# Side-chain swaps in a minibinder against an HTH domain protein

The target was a helix-turn-helix (HTH) domain protein, or possibly one domain of it. Its site was mostly helical, with contributions from nearby strands and a loop.

Target sequence: MRTVRDESGRRYLLVKRSSDSSLVRDPRTGEERYVENDRLDAADGESPLETSARRISSPVRRILTAVPNERALGLLVEFYDRGPLPARSLVSAYDLCESDLHGLLAEFRAAGLIEERTVAGERGYGLTGTAQDGLASLVGDAEQ

Starting binder, 77 residues: RKRYSSDNLSDEELEKIFERSLEYLERKREYYKKQPNKKESIERFKLVVKYKIEDMRDFYDGDYSESEYEELEKFLQ

All structures and outcomes here came from a structural model, so they are plausible predictions that remain untested.

The binder's first helix initially faced target S99, G103 and E107, while its second ran past target A110, R109, R123, H102 and R88. Every swap was made in the binder, and each trial was compared with the incumbent, the best design up to that point.

## Trial 1: Y32H and L47S

Y32H and L47S together ranked worse than the starting design. In the first helix, binder Y32 had grazed target E107; in the second, L47 had rested against target A110. The variant could not be docked reliably, and this trial could not separate the two swaps.

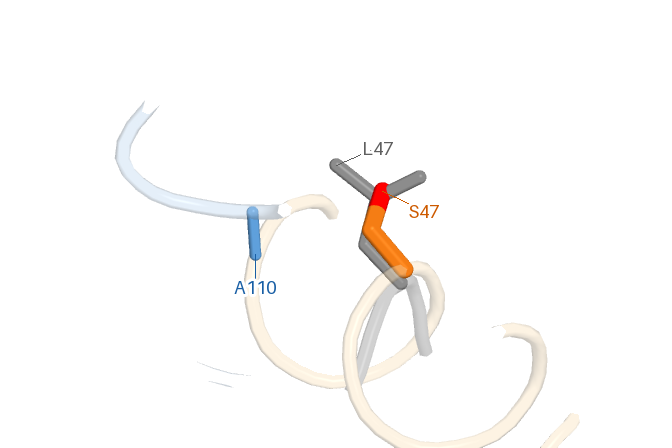
L47S beside target A110, with the old side chain gray, the new one orange and target residues blue. Each close-up shows one of several predicted models, with close polar atoms joined by dashes; a bond that most other predictions lack is treated as absent in the text.

## Trial 2: E54D

With E54D, predicted affinity increased greatly, and the variant became the incumbent. The shorter acid on the second helix kept salt bridges to target R109 and R123, although it lay near the like-charged target E116. Binder F59 gained packing on target A87 and Y60 gained a hydrogen bond to target H102, while binder D55 lost its bridge to R123. The shorter reach may have let the helix settle more favorably.

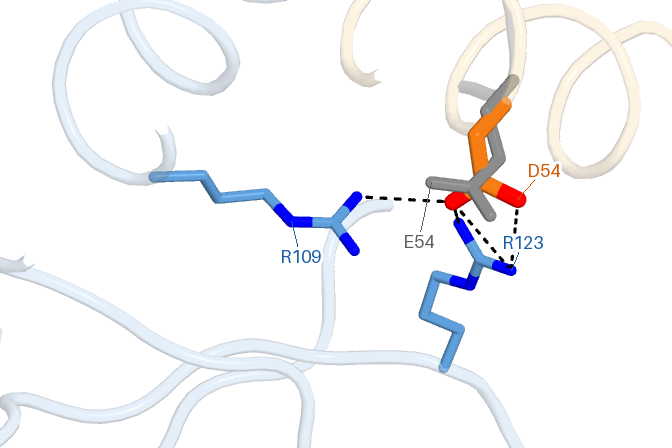
E54D with target R109 and R123.

## Trial 3: L47F

L47F was far inferior by the score. Leucine had packed against target A110, whereas the phenylalanine variant had no dependable pose. A rigid ring may have been too bulky there.

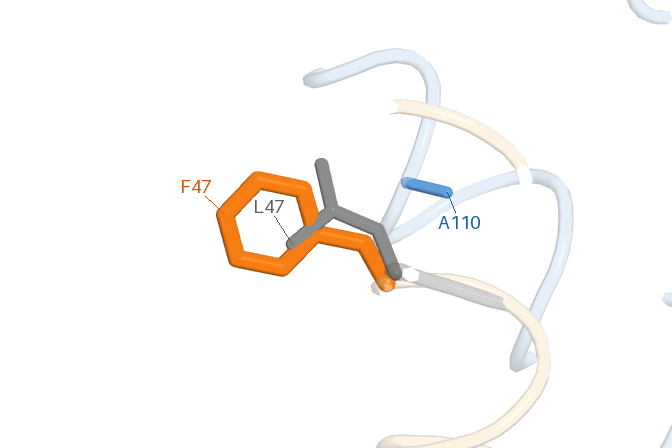
L47F beside target A110.

## Trial 4: F59R

F59R made binding much less likely, by the model. Binder F59, on the second helix, had nestled among target A87, R88, V91 and H102. Arginine left the placement uncertain, plausibly because it removed a hydrophobic ring and brought positive charge toward R88.

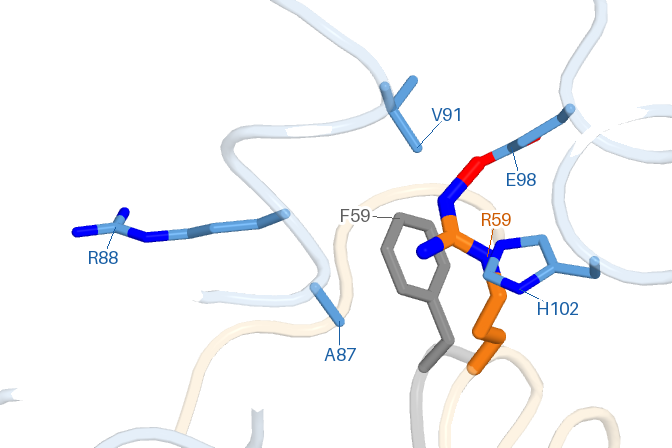
F59R among target A87, R88, V91, E98 and H102.

## Trial 5: V48K

The modelled interface deteriorated sharply with V48K. Valine on the second helix had packed against target E107. Lysine might in principle pair with that acid, but no reliable complex emerged, suggesting that a compact, nonpolar side chain fitted better.

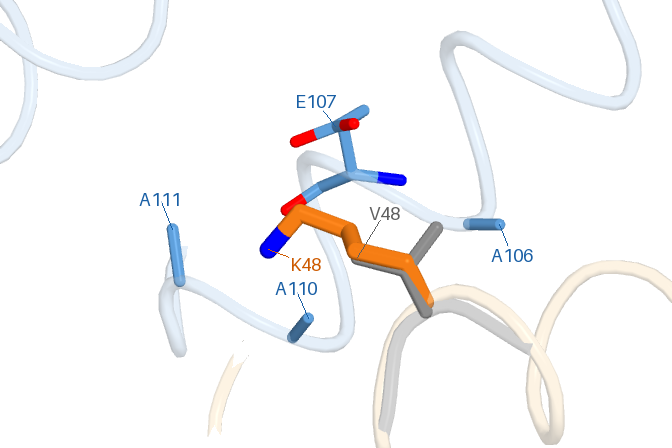
V48K, laid onto the earlier design's pose, with target A106, E107, A110 and A111.

## Trial 6: R20A

R20A left the ranking essentially unchanged. Arginine on the first helix had leaned on target S99, which alanine only brushed, and binder R44 lost a hydrogen bond to the backbone of target A110. Neither contact appeared to matter much.

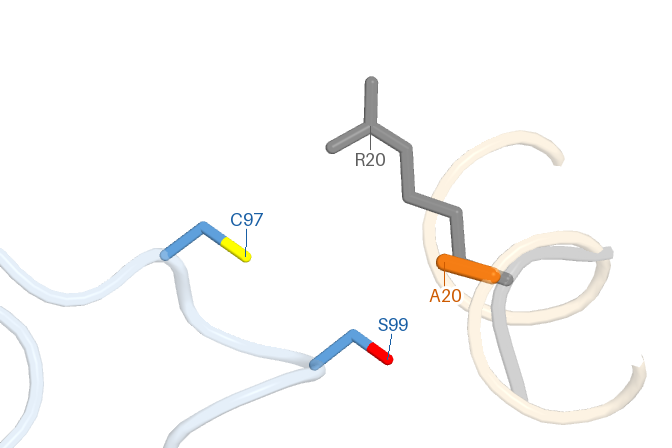
R20A near target C97 and S99.

## Trial 7: R20Q

R20Q also ranked about level with the incumbent. A backbone hydrogen bond with target S99 replaced the arginine's packing. Position 20 therefore seemed to need neither positive charge nor length.

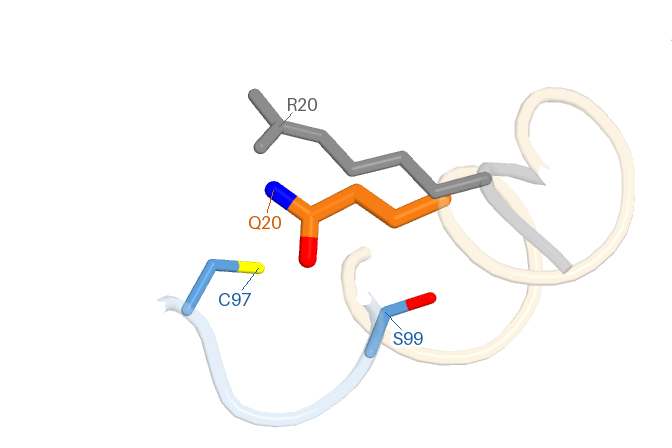
R20Q near target C97 and S99.

## Trial 8: F59D

Predicted affinity fell steeply with F59D. The ring's packing on target A87, R88, V91 and H102 gave way to an uncertain pose. Since both charges had fared badly here, losing the large hydrophobic surface was the likelier common cause.

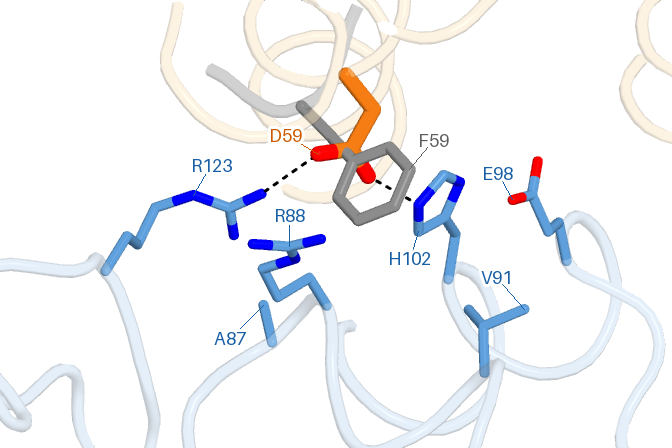
F59D among target A87, R88, V91, E98, H102 and R123.

## Trial 9: Y4L and D55E

The pair Y4L and D55E was inferior by the score. In a binder loop, leucine scarcely reached target R88, where tyrosine had packed. On the second helix, E55 kept the aspartate's hydrogen bonds to target H102 and Y125, adding packing on Y125 and a salt bridge to target R123. However, binder F59 lost contact with target A87. Either swap could have been responsible.

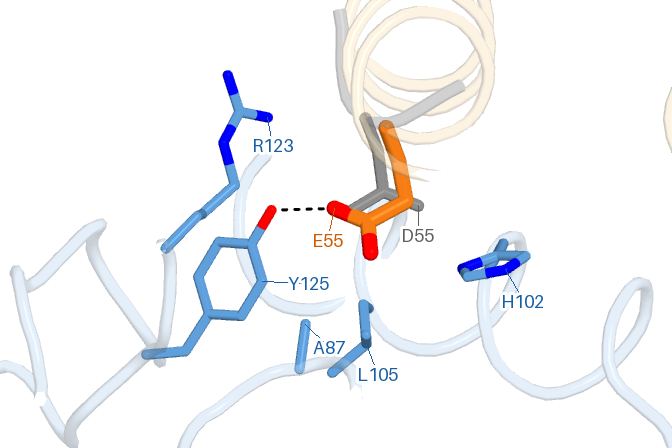
D55E with target A87, H102, L105, R123 and Y125.

## Trial 10: Y51W and F59H

Combining Y51W with F59H ranked far worse. Binder Y51, on the second helix, had covered target A106, R109 and A110, while F59 had occupied the patch around target V91. The variant had no trustworthy pose. Tryptophan's bulk or histidine's polarity could explain this, but neither was tested alone.

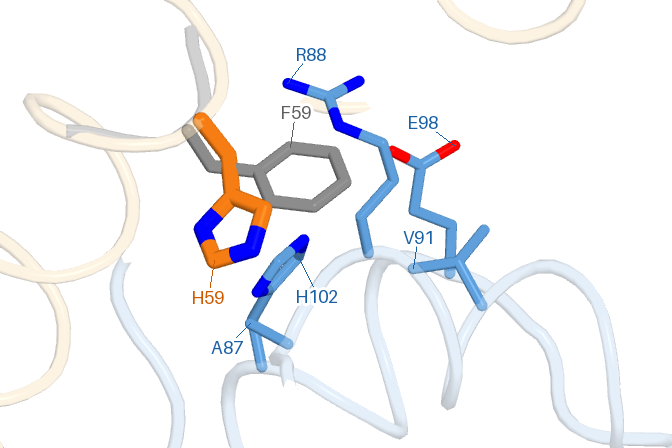
F59H, laid onto the earlier design's pose, with target A87, R88, V91, E98 and H102.

## Trial 11: D55E

On its own, D55E decreased predicted affinity. Glutamate kept the hydrogen bond to target Y125 and formed a salt bridge with target R109, but both it and binder Y60 lost their hydrogen bonds to target H102. Both E55 variants had gained a salt bridge yet ranked worse, suggesting that the extra length disturbed the local fit.

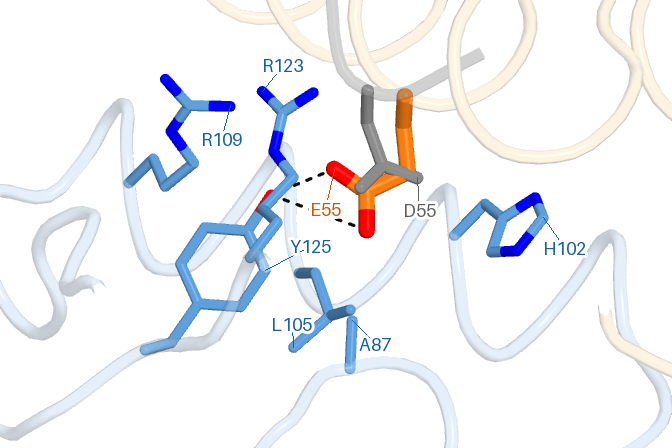
D55E with target A87, H102, L105, R109, R123 and Y125.

## Trial 12: R44M

R44M made no appreciable difference to the score. Methionine on the second helix still packed on target A110, but gave up the arginine's hydrogen bond to that residue's backbone and its contact with target A111. Those extra contacts appeared dispensable.

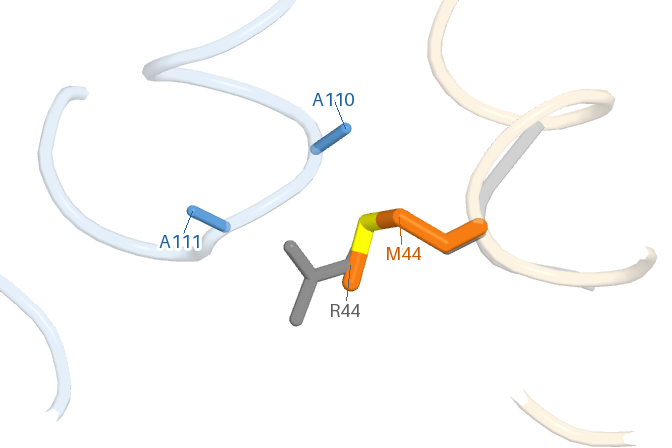
R44M beside target A110 and A111.

## Trial 13: K28Y

By the model, the K28Y variant was far less likely to bind. Lysine on the first helix had packed against target E107 and formed a salt bridge with it. With tyrosine the docking became unreliable, consistent with a need for positive charge opposite that acid.

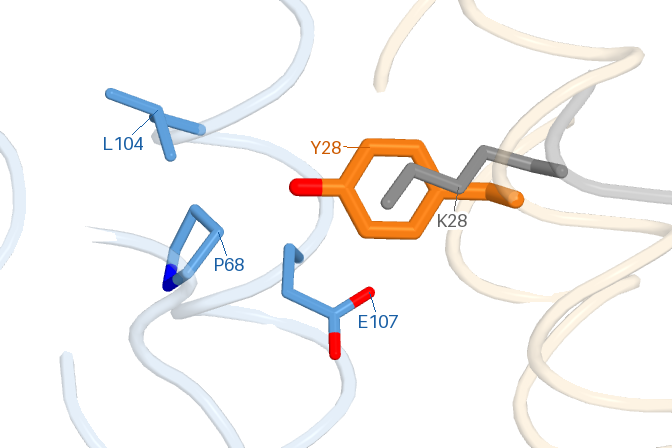
K28Y with target P68, L104 and E107.

## Trial 14: L47S

L47S alone ranked about the same as the incumbent. Serine made only glancing contact with target A110, and binder R44 lost its hydrogen bond there. Position 47 thus tolerated shrinking better than enlargement. This cast suspicion on Y32H in trial 1, although that design had lacked E54D.

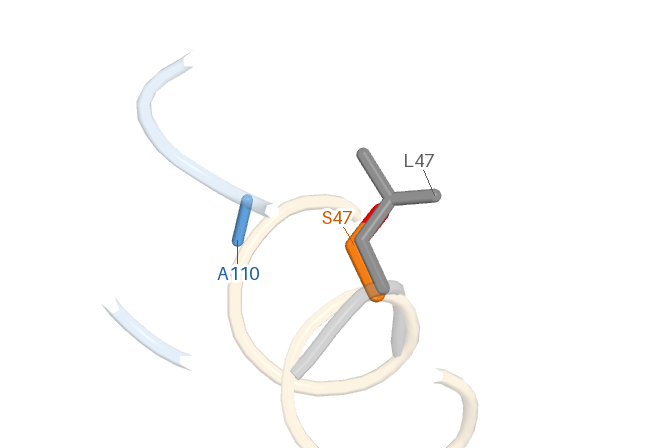
L47S beside target A110.

## Trial 15: R3Y

R3Y ranked worse. The loop arginine had held no persistent target contact, and tyrosine merely skimmed target R88. Binder D58 lost its salt bridge to target R123, so the effect may have been indirect; the contacts at position 3 did not explain it.

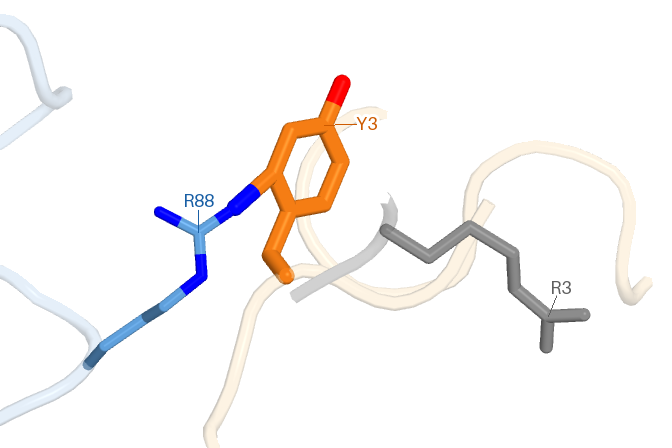
R3Y near target R88.

## Trial 16: K28R and K52Y

With K28R and K52Y, the modelled interface improved greatly, and both swaps were carried into the new incumbent. R28 preserved the salt bridge to target E107. On the second helix, K52 had only brushed the target, whereas Y52 packed on target H102, G103 and A106. Glycine and alanine leave a shallow helical surface that a flat ring can cover well.

Binder Y4 also gained packing on target V91 and E98 and a hydrogen bond to E98, although binder Y24 lost its hydrogen bond to target E107. The new packing was a plausible source of the gain, but neither swap was isolated.

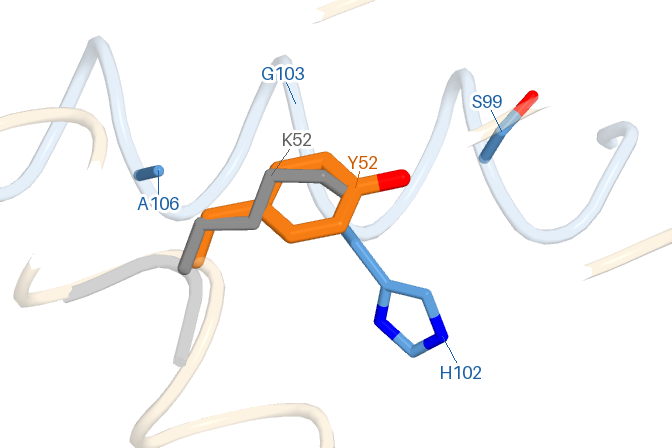
K52Y with target S99, H102, G103 and A106.

## Trial 17: R28F and Y60M

R28F with Y60M caused a large decrease in predicted affinity. F28 packed on target E107 but could not replace the salt bridge. On the second helix, M60 made no lasting contact, whereas tyrosine had packed on target H102 and hydrogen-bonded to it. Binder Y4 and Y32 also lost hydrogen bonds to target E98 and E107, respectively. The result echoed K28Y, though Y60M may have contributed.

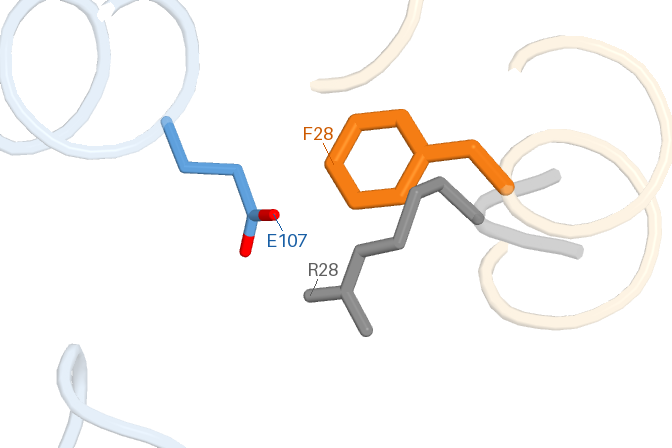
R28F beside target E107.

## Trial 18: Y51F

The score held roughly steady with Y51F. Phenylalanine covered target A106, R109 and A110 just as tyrosine had, implying that the hydroxyl added little.

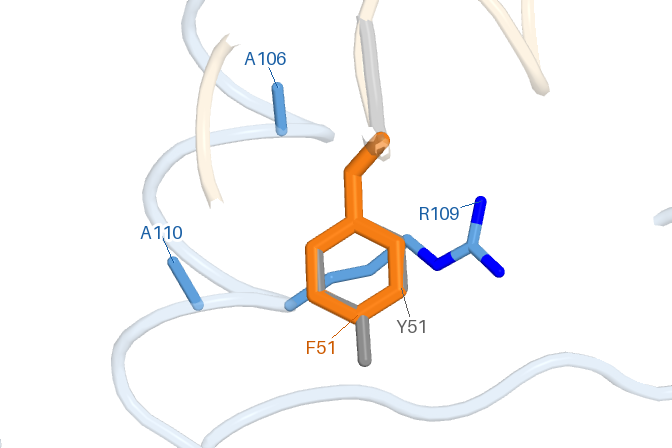
Y51F with target A106, R109 and A110.

## Trial 19: R27M

R27M neither improved nor weakened the modelled interface noticeably. Neither side chain at this first-helix position kept a steady contact with the target, which probably explained the tolerance.

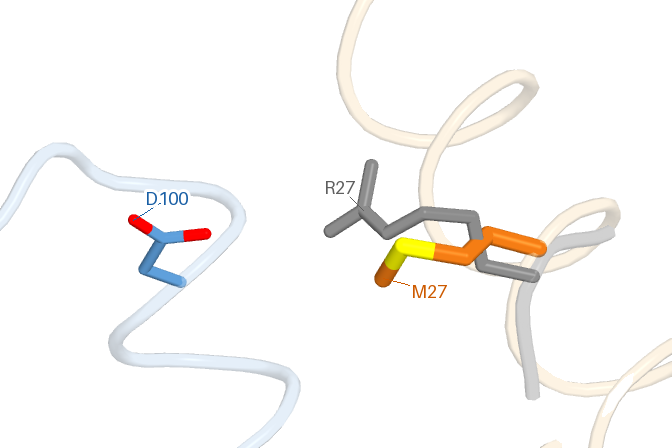
R27M near target D100.

## The final design and what the target wants

The best design came from trial 16 and carried K28R, K52Y and E54D. It ranked far better than the start, and its interface was predicted with confidence.

Final sequence: RKRYSSDNLSDEELEKIFERSLEYLERRREYYKKQPNKKESIERFKLVVKYYIDDMRDFYDGDYSESEYEELEKFLQ

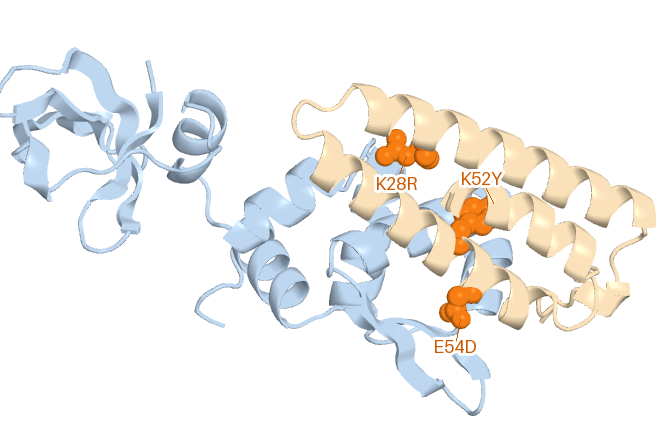
The whole final complex, with the target pale blue, the binder pale orange and side chains that differ from the start as orange spheres.

The predictions favored aromatic packing along the binder's second helix: phenylalanine at 59 against target A87, R88, V91 and H102, and tyrosine or phenylalanine at 51 over target A106, R109 and A110. The best design also placed Y52 over target G103 and Y60 against target H102, though these positions were changed only in paired swaps.

Among polar contacts, the model preferred short acids, with binder D54 facing target R109 and R123, and D55 hydrogen-bonding to target H102 and Y125. Target E107 appeared to want lysine or arginine at binder position 28, with compact V48 alongside. Binder positions 20, 27 and 44 tolerated the swaps tried, without predicted gain.

The changes to avoid, by these predictions, were charge at binder position 59, lysine at 48, aromatic rings at 28 or 47, tyrosine at 3, and the longer glutamate at 54 or 55.